The target is YaaL, a protein from Clostridia, though the sequence may cover only one domain. Its largely helical surface poses a mixed chemical problem: oily and aromatic side chains lie among charges of both signs, so a binder must cover the former while accommodating the latter. Every structure and binding outcome here is a computer prediction, not a measurement.

Target sequence: MRKEAIARLLAEISSFLMEEEEGTIKPAEFSLSDEVEKAHRELISAERYFQSVTDPELVDHAIYTMEAARRKYNYLLKKAREQGITHQNS

Starting design, an 89-residue minibinder: SPSKEKVKELKEEIKDLYEIFRDYVKILKGNDPTAEQVANILNSMEEVIDDESIDEDDIEDLEEAVSLIEQLIDVTEKKAPKVIKKLLN

Co-folded model of the target and the binder:
């Protein structure tokens, strides 16, 4: 028997994704290491964008984008280590 | 047991994804009509993270949840750049 909390979560996400019509298939051919590099580049890009912004309303957006990119980068690094895909630091 | 460790691992993965998604919800707030809907999804993720009754029988559902949350984050990332580009124009 499925737990009610999980069932509600699955239903809410499925409903949202159906409305967005971004039902693209799985990441095709992107390796986990490629995803890590992309997340790092997006963090750097967000930092450079923030340095160029003068509108106070855009500063908050740039900060949140940097925070999200940093957390995603850390998540992907952790996932890569769990799969044995780690770069070497002694 | 390996199955109980898998449950913990999946809940931790959902928590990591929750924190990523929360930042994107902050970006969307006030700038996208779906912001309220995605905030409700955040609350539902938190309920799953905190639900101590979830056990090894729920592993398939948790794996499905991780997959759907990853798709959700991908969609939300695409919206965030569009919002920023719109504000710059």

All changes are made in the binder. Each design is built on the current lead and compared with it, beginning with the starting design.

What is the expected effect of D23Y+Q37R+M45I on binding?

Result: Likely improved, and this becomes the current lead. In the binder's first helix, D23 forms a salt bridge with target R71 but sits near the like charge of target E67. Tyrosine instead lies against target Y64, E67, A68 and R71, plausibly covering more surface without repulsion. In the second helix, R37 keeps its contact with target F16 and adds a hydrogen bond to target S15 and a salt bridge to target E19. I45 meets target L9, as methionine did. This design cannot apportion the credit.

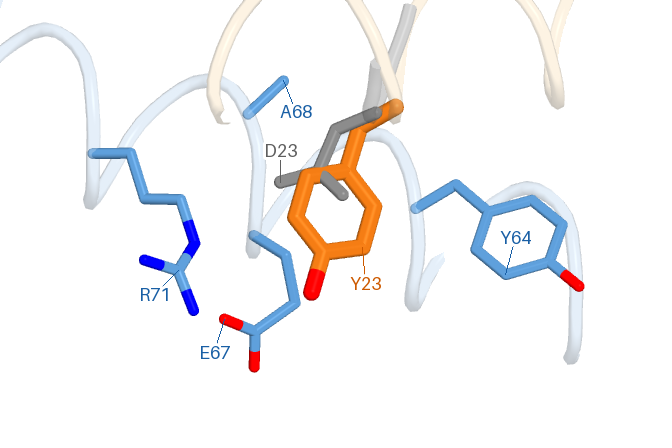
D23Y beside target Y64, E67, A68 and R71, with the old side chain gray, the new one orange and target residues blue. Throughout, dashed lines are the polar contacts of just the one model drawn; the text goes by what most predictions agree on, which may be fewer bonds.

Is L17F+Y23K predicted to be the better binder?

Result: No, it is predicted to be far worse. Lysine pairs with target E67 but gives up the tyrosine's contacts with target Y64, A68 and R71. Nearby, position 17 leaves target Y75 for target R71, and the binder's E13 and D16 lose their links to target Y75 and K78. One new salt bridge seems poor compensation, though either change could be responsible.

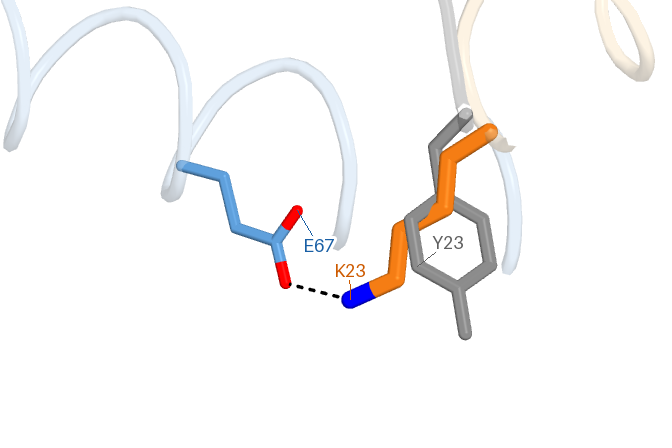
Y23K and target E67, with the old binder laid onto the new pose.

Does Y24W+L72Y do anything to predicted binding?

Result: Yes, it weakens it. Binder Y24 rests against target A68, which tryptophan only grazes. In the third helix, Y72 retains leucine's contacts with target I13 and F16, but the binder's V38 and I41 lose touch with that phenylalanine. The larger rings may crowd an already fitted surface.

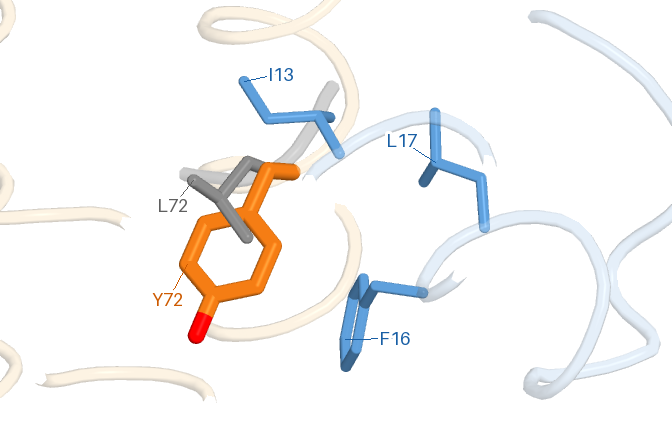
L72Y near target I13, F16 and L17.

How is D58H+E77V expected to bind relative to the current lead?

Result: Binding is likely impaired. Both changes remove acids from the third helix. D58 forms a salt bridge with target K3 and contacts target I6, whereas histidine only brushes target M1, R2 and I6. Valine ends E77's closeness to the acidic target E42, but also its salt bridge to target K72. Binder D55 and D74 lose salt bridges to the same lysines, so lost charge pairing is a reasonable explanation.

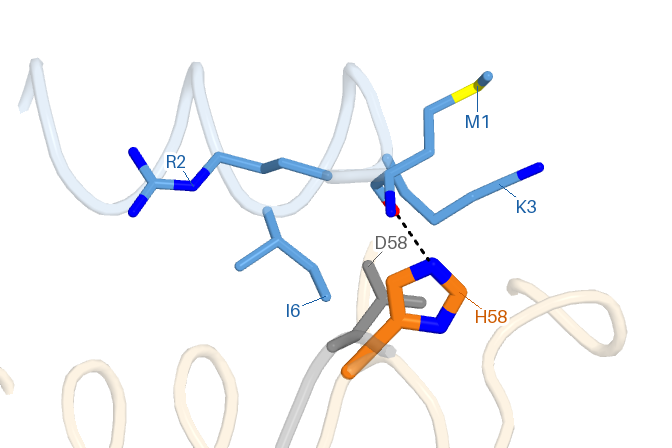
D58H near target M1, R2, K3 and I6.

Is the T76V variant predicted to bind better?

Result: Yes, predicted better, and it becomes the current lead. Neither threonine nor valine at this third-helix position makes steady contact with the target, so the contacts do not explain the gain. Replacing a hydroxyl with a methyl group might help the binder's own packing, but that is conjecture.

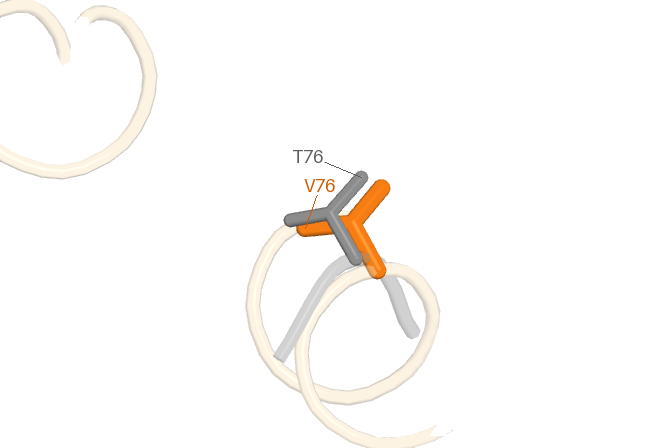
T76V, with no target residue close enough to be drawn.

Does L17W+N31S+E77Q alter predicted binding?

Result: Yes, it weakens it. The pose shifts, and tryptophan lies against target A68, R71 and K72 in place of leucine's partner, target Y75. As with F17, binder E13 and D16 lose their links to target Y75 and K78, suggesting that a large ring fits poorly here. However, Q77 also forfeits the salt bridge to target K72, and S31, in a loop, loses a faint contact with target H61.

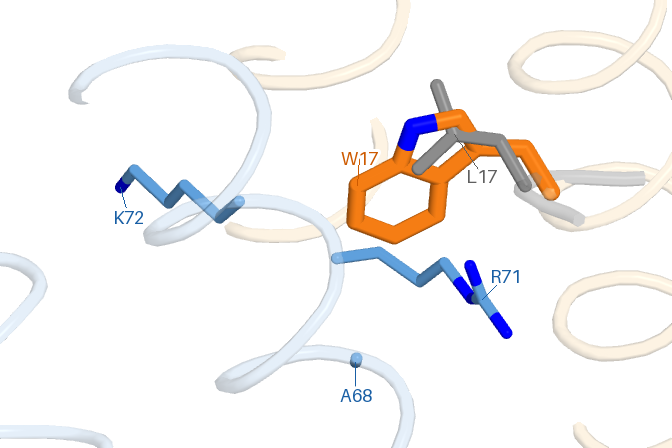
L17W near target A68, R71 and K72, with the old binder laid onto the new pose.

What binding outcome is expected for R37L+S44R+L62M?

Result: Likely comparable, so the current lead stays. Leucine at 37 loses arginine's contacts with target F16 and E19. In the same helix, R44 turns serine's hydrogen bond with target E12 into a salt bridge and still meets target L9, but approaches the positive target R8. M62, in the third helix, preserves the oily contact with target I6. Gains and losses may cancel, or each may be small.

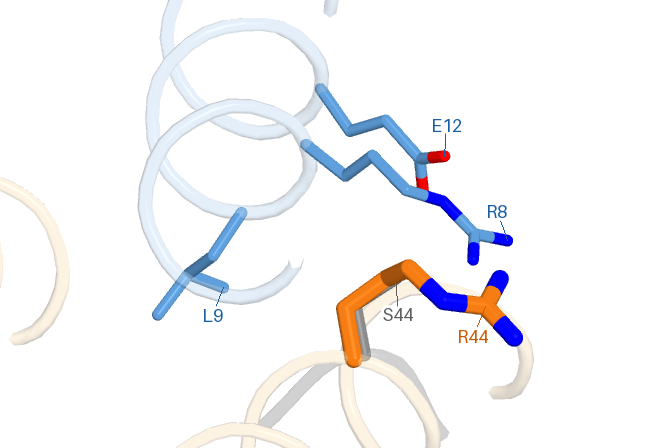
S44R beside target R8, L9 and E12.

Is E12D predicted to give the better binder?

Result: No, predicted comparable, and it is not kept. The binder's E12, in the first helix, only just reaches target K78, and the shorter aspartate has no steady partner. So marginal a contact apparently contributes little.

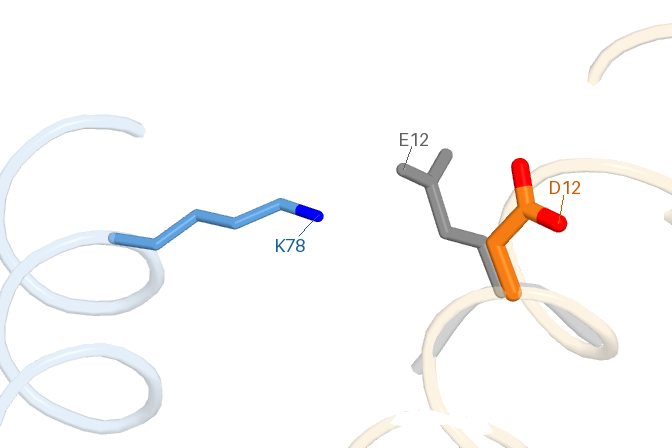
E12D and target K78.

Does I20A make any difference to predicted binding?

Result: Yes, it weakens it. Isoleucine in the first helix nestles against target R71, K72 and Y75, while alanine reaches only the arginine. Arginine and lysine have long hydrocarbon stems, which together with a tyrosine ring can seat an oily side chain. Alanine is probably too small to fill that seat.

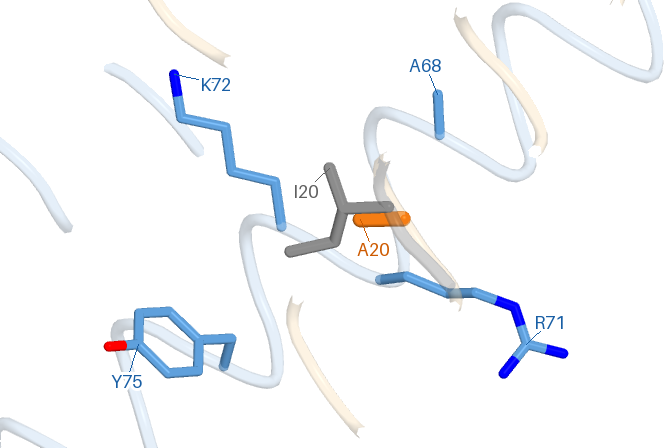
I20A near target A68, R71, K72 and Y75.

How is R37Q+E70R expected to compare with the current lead?

Result: Likely improved, making it the current lead. Position 37 returns to glutamine, keeping contact with target F16 but losing the salt bridge to target E19. In the third helix, the charge reversal at 70 exchanges links to target Y75 and K79 for a salt bridge with target E35, while leaving arginine near the positive K79. The new pairing may be better placed, but the contacts do not clearly explain the gain, and neither change is isolated.

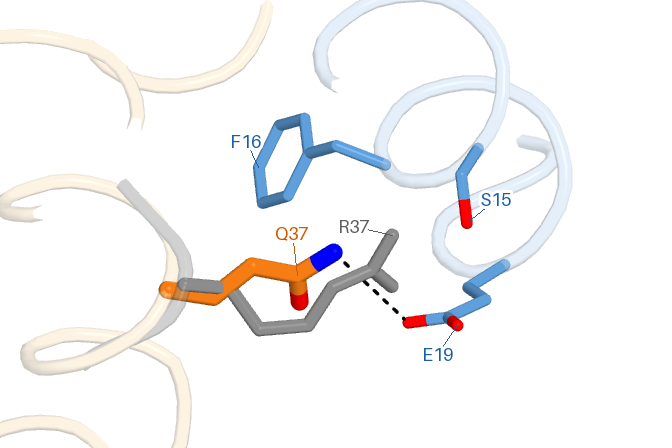
R37Q near target S15, F16 and E19.

Is Q37R+L68A+I69T predicted to be the better binder?

Result: No, predicted worse. Arginine restores the salt bridge to target E19. In the third helix, alanine keeps contact with target I13 but loses leucine's hold on target L10, while position 69 only skims target L9 and I13 before and after. Thinner hydrophobic coverage is a plausible cause, although the return of arginine could also contribute.

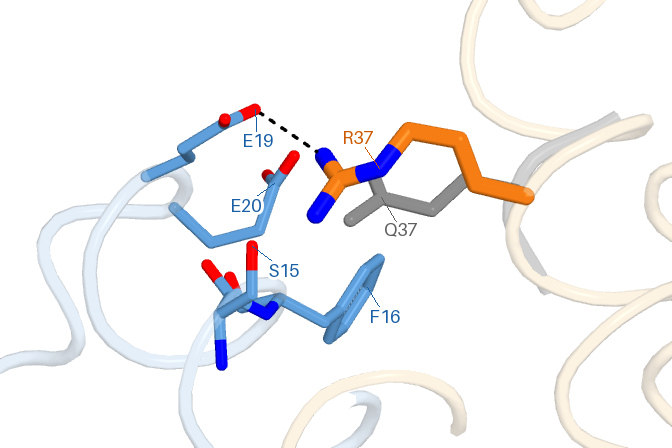
Q37R near target S15, F16, E19 and E20.

Does E47W+L68F do anything to predicted binding?

Result: Not really, it is neutral and is not carried forward. Tryptophan in the second helix settles against target A5 and R8, which glutamate scarcely reaches. Phenylalanine covers target L10 and I13 just as leucine does, while binder D61 loses contact with L10. The extra bulk appears tolerated without net benefit.

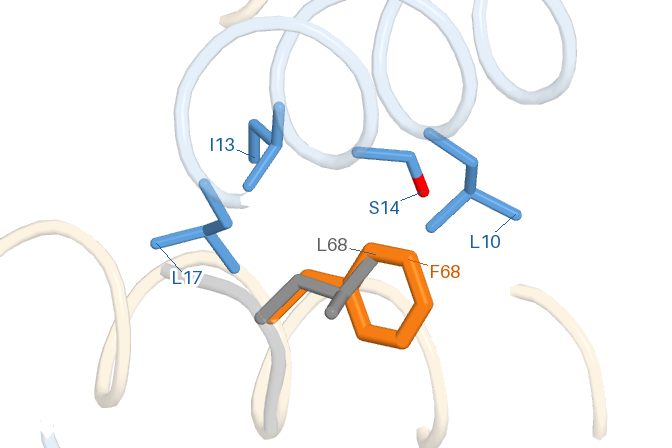
L68F near target L10, I13, S14 and L17.

What is the expected effect of Y23D on binding?

Result: Likely impaired, and by a large margin. Aspartate regains its salt bridge to target R71, and binder E19 pairs with that arginine too. Yet the ring's broad contact, extending to target Y64, is gone, and a negative charge again sits near target E67. This single change isolates the value of Y23. Together with the lysine variant, it suggests that covering this patch matters more than pairing with either of its charges.

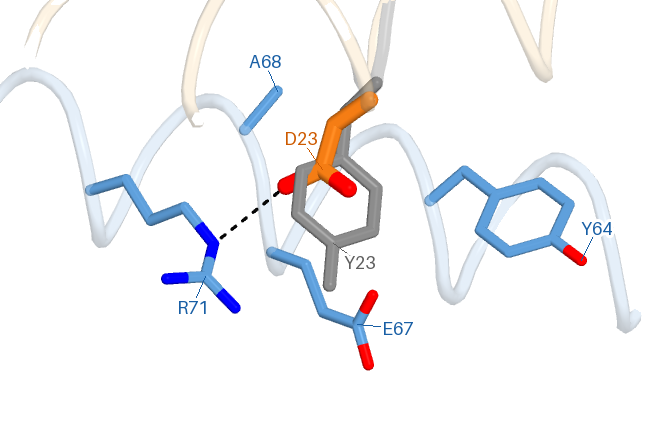
Y23D beside target Y64, E67, A68 and R71.

Is the I20M+E47Y variant predicted to bind better?

Result: No, predicted worse. Methionine meets the same target residues as isoleucine, R71, K72 and Y75, while tyrosine at 47 makes only glancing contact with target A5. The contacts offer little explanation. Flexible methionine may fit less snugly than branched isoleucine, but the tyrosine cannot be excluded as the cause.

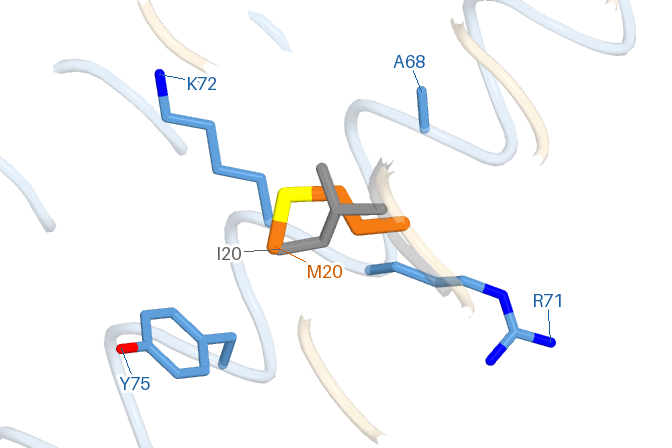
I20M near target A68, R71, K72 and Y75.

Does L42A alter predicted binding?

Result: Not really, it is neutral, and the current lead stays. This second-helix position has no steady target contact as either leucine or alanine, which probably explains why trimming it matters so little to the interface.

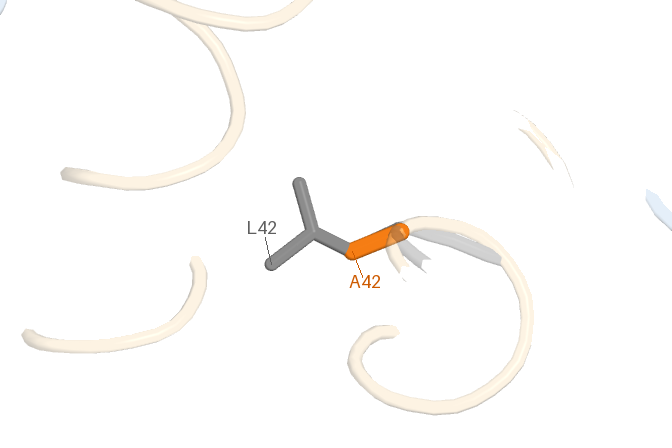
L42A, with no target residue close enough to be drawn.

How is K26E+L62N+Q71N expected to bind relative to the current lead?

Result: Likely impaired, severely so. The variant cannot be placed on the target with confidence, so its contacts are unknown. In the current lead, K26 in the first helix lies against target Y64, while L62 and Q71 in the third meet target I6 and L17. Asparagine at 62 puts a polar group at an oily contact where methionine seemed acceptable, a plausible liability. The charge reversal at 26 or the shortening at 71 could also matter.

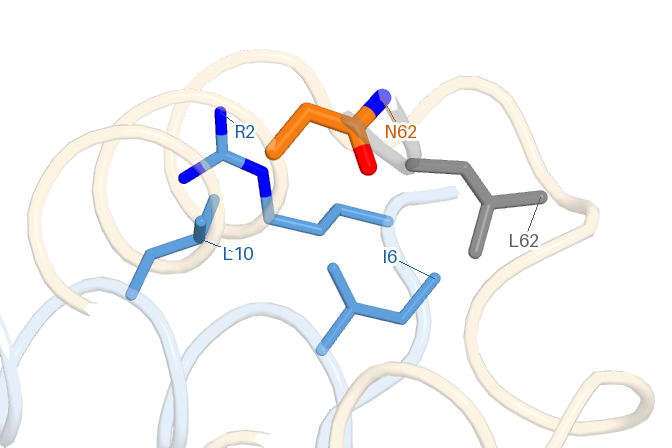
L62N near target R2, I6 and L10, with the variant laid onto the earlier design's pose.

The best design overall carries D23Y+M45I+E70R+T76V, with position 37 back at its original glutamine. It is predicted to bind far better than the starting design, and its interface is modelled with confidence.

Final sequence: SPSKEKVKELKEEIKDLYEIFRYYVKILKGNDPTAEQVANILNSIEEVIDDESIDEDDIEDLEEAVSLIRQLIDVVEKKAPKVIKKLLN

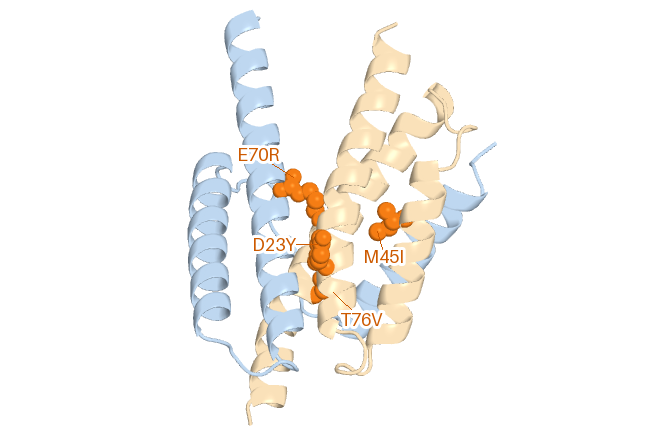
The whole final complex, with the target pale blue, the binder pale orange and side chains that differ from the start shown as orange spheres.

For this target, the predictions favor well-fitted hydrophobic coverage on two surfaces. On the one running from target Y64 to Y75, the clearest preferences are tyrosine at binder position 23 and isoleucine at 20, with leucine at 17 supported by combined changes. On the other, target I6, L9, L10, I13 and F16 are met by the binder's aliphatic I41, I45, V48, L62, L68 and L72, though their individual contributions are not isolated.

Around these surfaces, the favored design keeps acids at binder positions 58 and 77, facing target K3 and K72. It also has R70 facing target E35, paired in testing with Q37, and valine at 76, which helps without steady target contact.

The predictions argue most firmly against aspartate at binder position 23 and alanine at 20. More tentatively, they disfavor lysine at 23, large rings at 17, added bulk at 24 and 72, asparagine at 62 and alanine at 68. Extra salt bridges do not reliably improve predicted binding, especially when they cost close packing.